# Fitting a nanobody to the helices of hemerythrin

A leucine lay at the heart of this helical site on hemerythrin from Themiste dyscrita, exposing an oily side chain among many polar and charged neighbours.

Target sequence: GFPIPDPYCWDISFRTFYTIVDDEHKTLFNGILLLSQADNADHLNELRRCTGKHFLNEQQLMQASQYAGYAEHKKAHDDFIHKLDTWDGDVTYAKNWLVNHIKTIDFKYRGKI

Starting nanobody: EVQLVESGGGLVQPGRSLTLSCAASGFTISNAFMGWYRQAPGKQRELVAAINTSGTDYADSVKGRFTISRDNAKNSIYLQMNSLRPEDTALYYCAAFRYPTSDTYWGQGTQVTVSS

Residues are numbered sequentially along each chain, without an antibody numbering scheme. The leucine, target L56, was covered by binder F33, Y37, A95, F97, T104 and W106. The binder's CDR2 loop faced target R49 and K53, while CDR3 reached across to the helix running through K74, D78 and D85.

A script made each candidate by applying swaps to the reference, the best design up to that point. The structures and binding effects may be plausible, but all were computed and none was measured.

1. The swap T101->S removed a methyl group from a CDR3 threonine that only grazed target D78 and I81. Predicted binding was about the same, and the starting design remained the reference. Serine made the same faint contacts, which suggested that the methyl group contributed little to the interface.

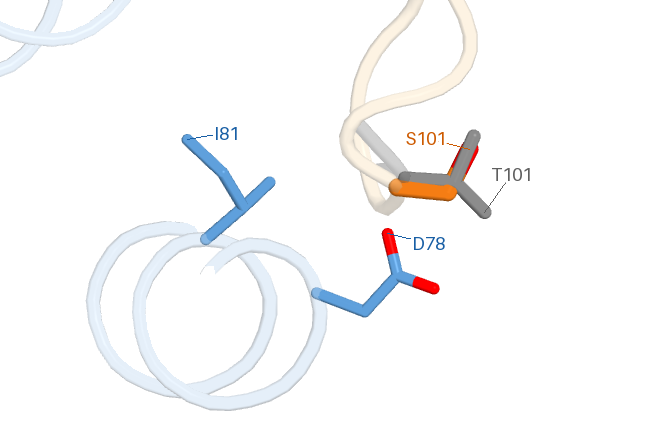
T101->S beside target D78 and I81, with the old side chain in gray, the new one in orange and target residues in blue. Each close-up shows one of several predicted models, with close polar atoms joined by dashes; a bond that most other predictions lack is treated as absent in the text.

2. N52->D + P100->I changed a CDR2 asparagine resting against target R49 and a CDR3 proline resting against target D85. The pair outperformed the start in silico by a wide margin and became the reference. Binder D52 added a salt bridge to its packing on R49, whereas I100 merely brushed target I81 and D85. Elsewhere, binder Q44 reached target I20 and binder Y37 let go of target N57. Pairing a carboxylate with arginine was a plausible source of the gain, though this candidate could not separate the swaps.

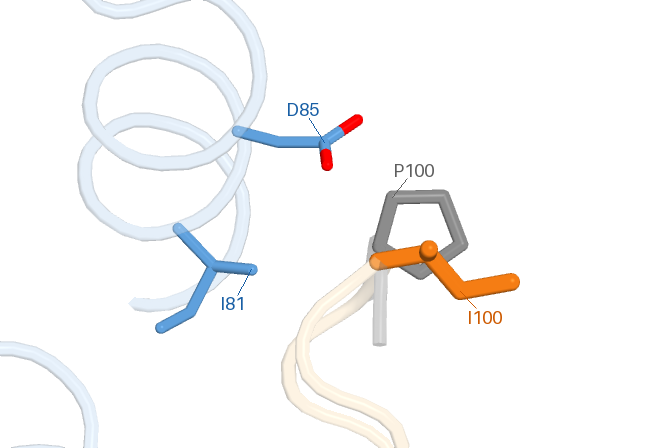
P100->I, shown with target I81 and D85.

3. F97->Q put a polar amide in place of the CDR3 ring that lay across target G52, F55, L56 and I81. The calculation strongly disfavored it, and F97 stayed. No reliable bound arrangement emerged, so the glutamine's contacts could not be read. This largely nonpolar patch probably offered an amide little compensation for the water it would have to shed.

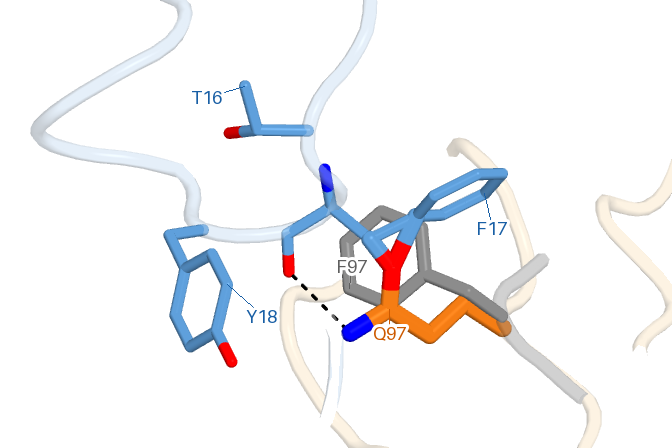
F97->Q with target T16, F17 and Y18, the old binder superimposed on the new pose.

4. In Y99->M + I100->R, the outgoing tyrosine had leaned on target R48 and R49, and the isoleucine had skimmed target I81 and D85. Predicted binding was weaker, so neither swap was kept. Binder M99 touched only R48, while R100 formed a salt bridge with D85. Binder F33, R45 and L47 also lost some packing. An exposed ion pair may have been too little to offset these losses, but neither swap could be blamed individually.

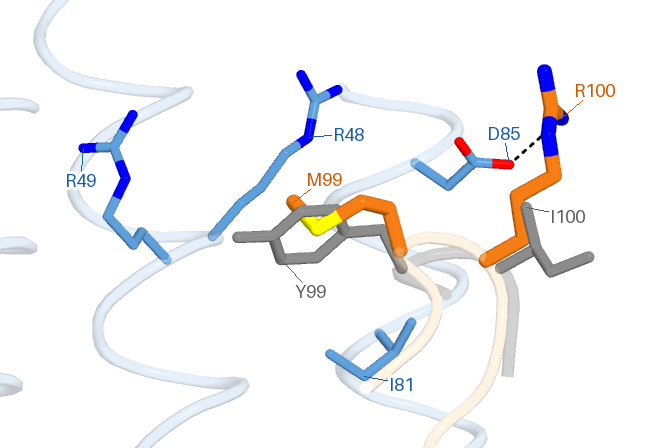
Y99->M + I100->R among target R48, R49, I81 and D85.

5. T101->S came up again, now alongside binder D52 and I100, with the threonine still at the fringe of target D78 and I81. It slightly outperformed the reference in silico and was carried forward. Serine itself gained nothing, but binder T104 picked up target F55, and binder D103 no longer sat near the like-charged target D78. A small settling of the loop might explain the benefit, which had not appeared in the starting background.

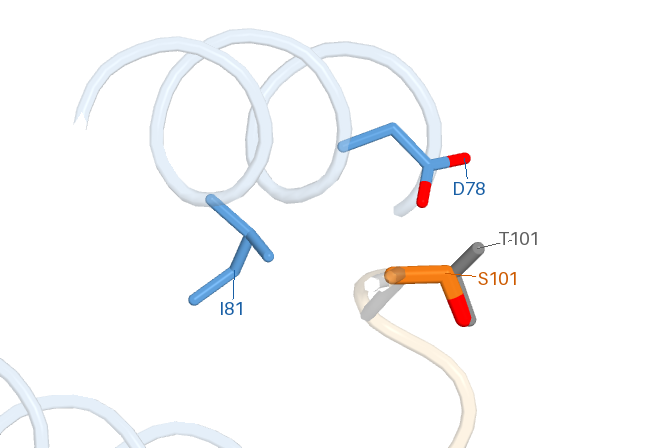
T101->S next to target D78 and I81.

6. F97->L + S101->T replaced the ring covering target G52, F55, L56 and I81, and the serine lightly touching target D78 and I81. Together the swaps were expected to hurt, and the reference stood. Leucine held on to G52, F55 and L56 but fell short of I81, and binder D57 lost its salt bridge to target K53. The cost could have come from the smaller side chain, the restored threonine or their combination.

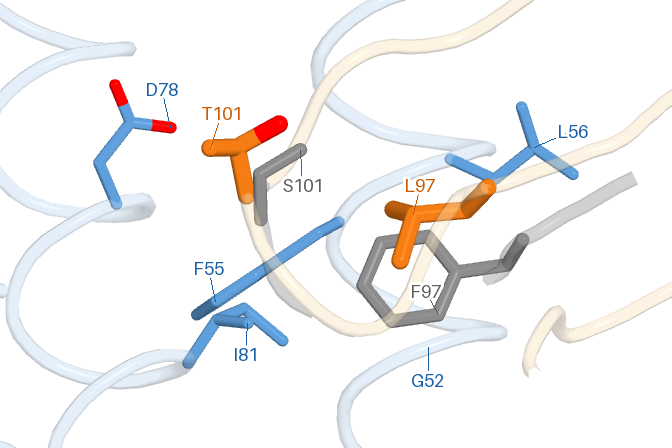
F97->L + S101->T with target G52, F55, L56, D78 and I81.

7. In CDR1, F33->L exchanged a phenylalanine that pressed against target K53 and L56. Predicted binding was slightly stronger, making this the new reference. Leucine left L56 and settled against target R49, G52 and K53, while binder S54 gained contact with target N45 and a hydrogen bond to R49. The smaller side chain may have fitted more easily over the glycine, between the long hydrocarbon stems of arginine and lysine.

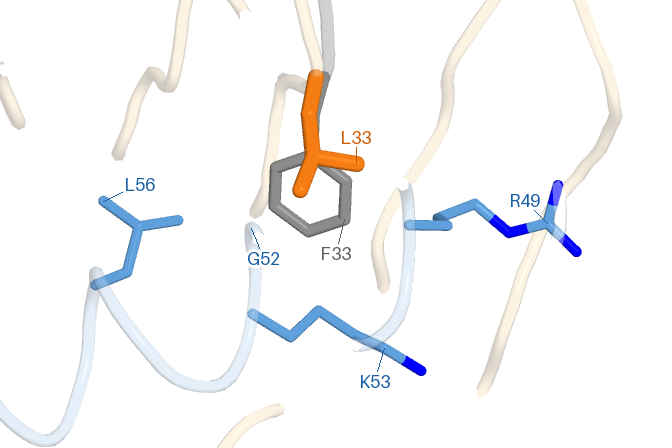
F33->L near target R49, G52, K53 and L56.

8. D57->E lengthened a CDR2 acid that formed salt bridges with both target R49 and K53. The calculation had no real preference, so aspartate was retained. Glutamate paired only with K53, and binder L33 and D52 lost some packing, while binder T104 regained target F55. The contacts did not make clear why the losses cost so little.

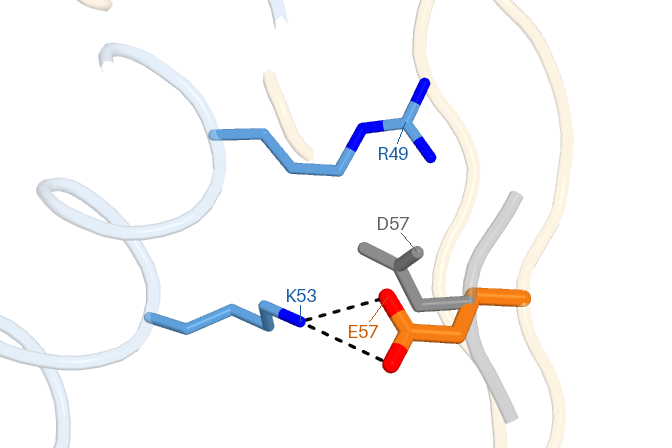
D57->E facing target R49 and K53.

9. S30->N + I100->S altered a CDR1 serine with no lasting target contact and an isoleucine whose backbone, in this reference, hydrogen-bonded to target H82. The candidate performed about like the reference in silico and was not adopted. Neither new residue engaged the target consistently. A bulky nonpolar side chain at binder position 100 therefore seemed dispensable.

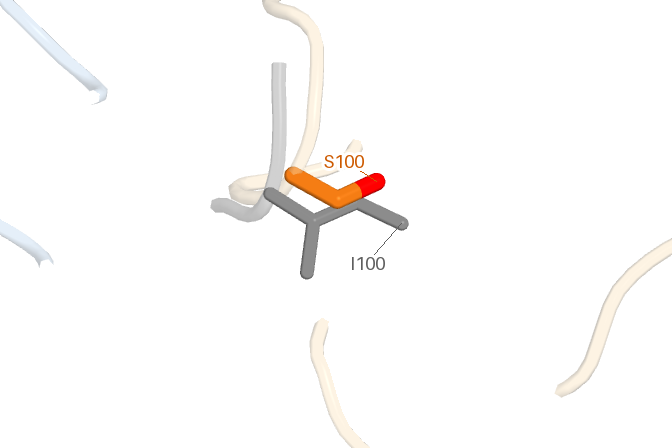
I100->S, with no target residue close enough to be drawn.

10. S102->A + T104->V removed hydroxyl groups from CDR3. Binder S102 had nestled against target H77 and D78, hydrogen-bonding to K74 and D78 through its side chain and to Q59 and D78 through its backbone. Binder T104 had touched target L56 and bonded to Q59. Predicted binding hardly moved, and the reference was unchanged. Alanine preserved the packing and backbone bonds, and valine lay against L56 and Q59, suggesting that fit mattered more here than the hydroxyls.

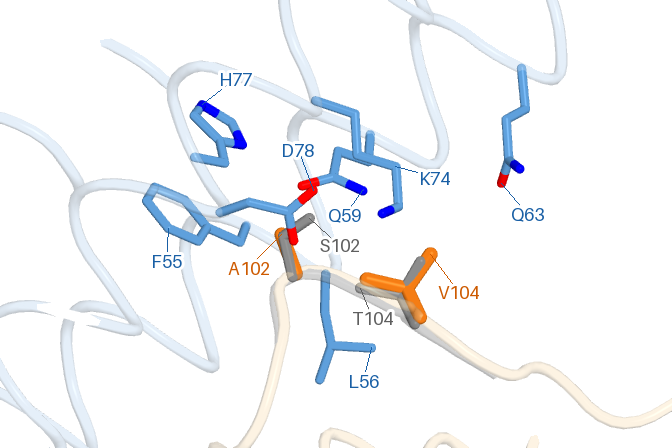
S102->A + T104->V with target residues including L56, Q59, K74, H77 and D78.

11. D52->G removed the side chain that lay along target R49 and paired with its charge. This candidate underperformed badly in silico and was dropped. Glycine scarcely reached the arginine, and binder L33 and S54 lost their side-chain contacts with it, although the S54 backbone gained a bond. Aspartate probably helped organize this whole cluster, and glycine may also have loosened CDR2, so the penalty need not have come from charge alone.

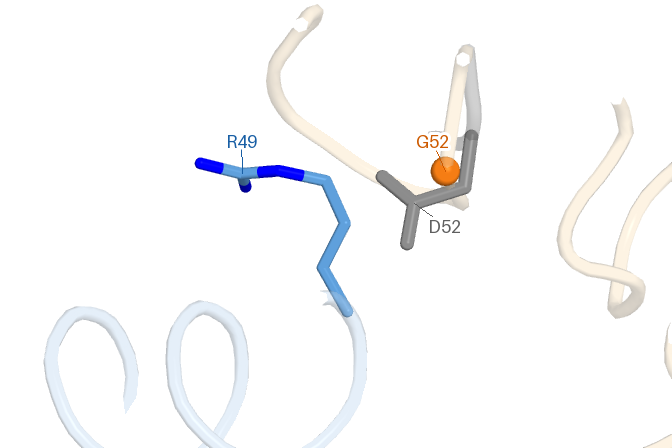
D52->G beside target R49.

12. F97->L, this time alone, replaced the ring spanning target G52, F55, L56 and I81. It was expected neither to help nor to hurt, and phenylalanine remained. Leucine again missed I81 while covering the rest of the patch. Set beside the glutamine result, this implied that nonpolar character mattered more than aromaticity, at least with binder L33 and S101 present.

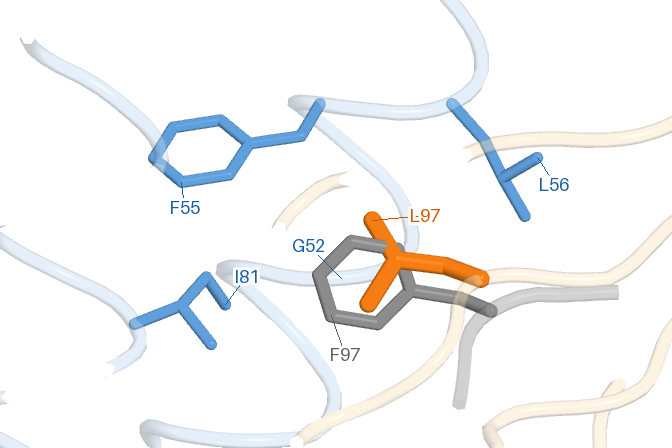
F97->L against target G52, F55, L56 and I81.

13. A96->V + S102->G enlarged an alanine at the edge of target L56 and pared away the serine held among target Q59, K74, H77 and D78. The calculation rated the pair about level with the reference, which stayed. Valine still only grazed L56, and glycine kept just the backbone bond to Q59. The salt bridge from binder D52 also disappeared. New contacts, including binder Y99 on target I81 and a backbone bond from binder S101 to target K74, may have compensated.

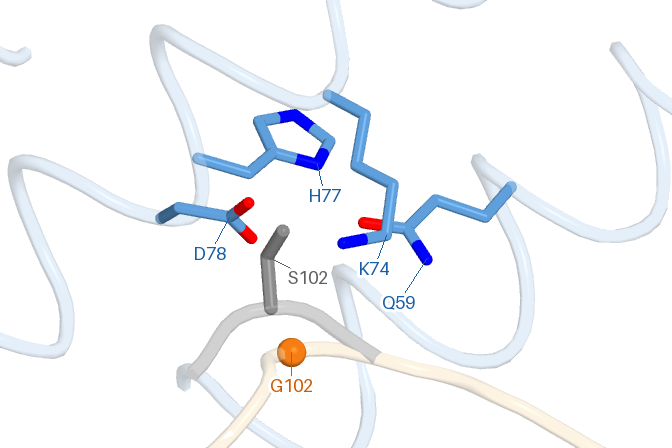
S102->G among target Q59, K74, H77 and D78.

14. S54->H introduced a ring where a CDR2 serine had touched target N45 and hydrogen-bonded to target R49. There was little change in predicted binding, and the swap was not kept. Histidine packed against N45 and bonded to it, while the backbone of binder G55 and T56 took over hydrogen bonding to R49. The loop apparently had more than one way to satisfy the arginine.

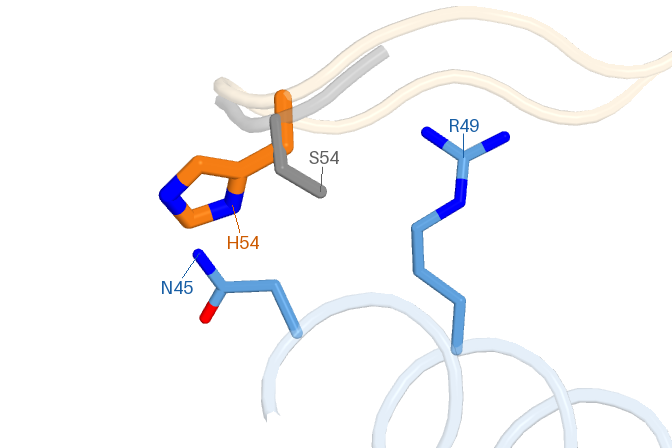
S54->H with target N45 and R49.

15. S102->Q placed a longer polar side chain where serine had contacted target Q59, K74, H77 and D78. Predicted binding was far weaker, and serine stayed. The model could not place this binder with any certainty. Since alanine and glycine had been tolerated in paired swaps, crowding against the helix was a likelier cause than the missing hydroxyl.

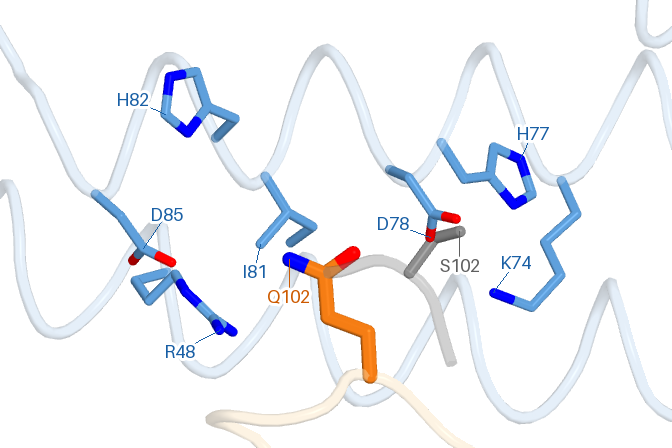
S102->Q with target residues including K74, H77, D78 and I81.

16. F97->L + S102->T changed both the ring over target G52, F55, L56 and I81 and the serine tucked against target H77 and D78. In silico the candidate roughly matched the reference and did not replace it. Leucine gave up I81 as before. Threonine bonded to target Q59 and D78 and touched F55, H77 and I81, so there seemed to be room for an extra methyl group, perhaps in space that leucine left open.

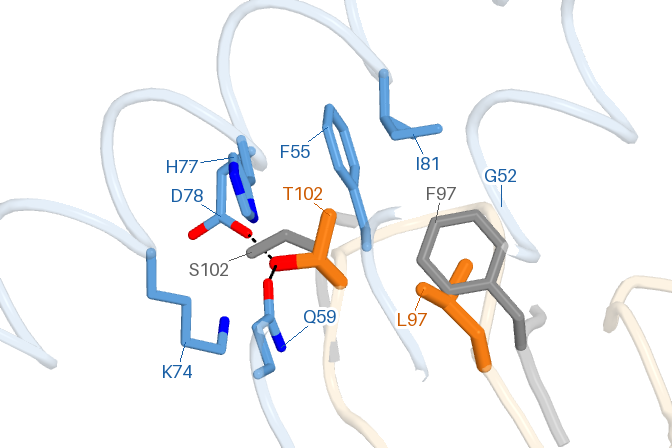
F97->L + S102->T with target residues including F55, Q59, H77, D78 and I81.

17. S101->L enlarged a serine that had only glancing contact with target D78, I81 and H82. The calculation neither favored nor disfavored it, and serine was retained. Leucine bonded to target K74 and D78 through its backbone, and binder R45 gained hydrogen bonds to target N57 and Q60, while binder D52 lost its salt bridge. The added bulk appeared to rearrange contacts without finding a nonpolar partner of its own.

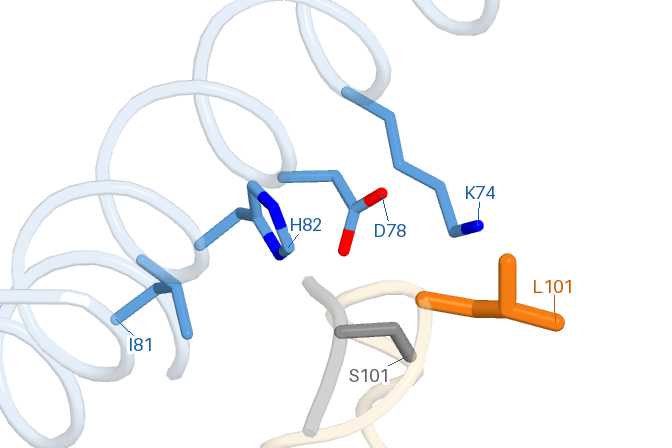
S101->L near target K74, D78, I81 and H82.

The best design overall was candidate 7, which carried F33->L + N52->D + P100->I + T101->S. Its predicted binding was far stronger than that of the start, and its interface was modelled with confidence.

Final nanobody: EVQLVESGGGLVQPGRSLTLSCAASGFTISNALMGWYRQAPGKQRELVAAIDTSGTDYADSVKGRFTISRDNAKNSIYLQMNSLRPEDTALYYCAAFRYISSDTYWGQGTQVTVSS

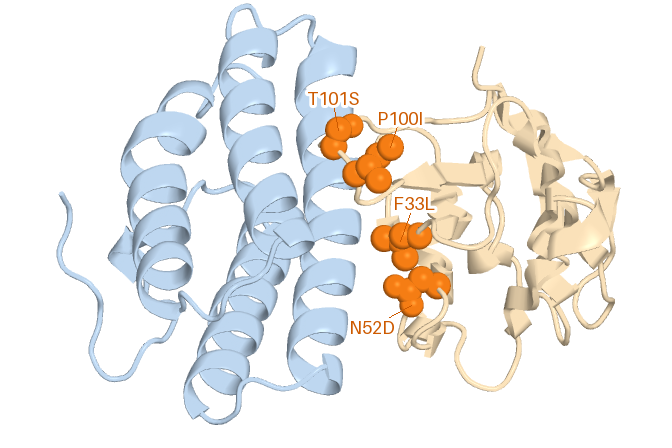
The whole final complex, with the target in pale blue, the binder in pale orange and the side chains that differ from the start as orange spheres.

Against this target, the predictions favored a nonpolar centre with acidic residues beside it. Binder position 97 needed a hydrophobic side chain over target G52, F55 and L56. Phenylalanine served, and leucine was comparable in the final background. Binder Y37, A95, T104 and W106 completed the cover over L56, though only T104 among them was varied.

Around target R49, the calculation favored aspartate at binder position 52, with a slight further gain from leucine at 33. The D52 salt bridge vanished in some candidates without a net penalty, so the residue's shape and its effect on the loop may have counted too. Either acid at binder position 57 could pair with target K53.

Near target Q59 and D78, the predictions favored a small residue at binder position 102, probably because it let the backbone approach and form hydrogen bonds. Serine fitted, as did alanine, glycine and threonine in paired swaps. Binder positions 30, 54, 100 and 101 each accepted some variation. The changes to avoid, by these predictions, were a polar amide at 97, glycine at 52 and a side chain as long as glutamine at 102.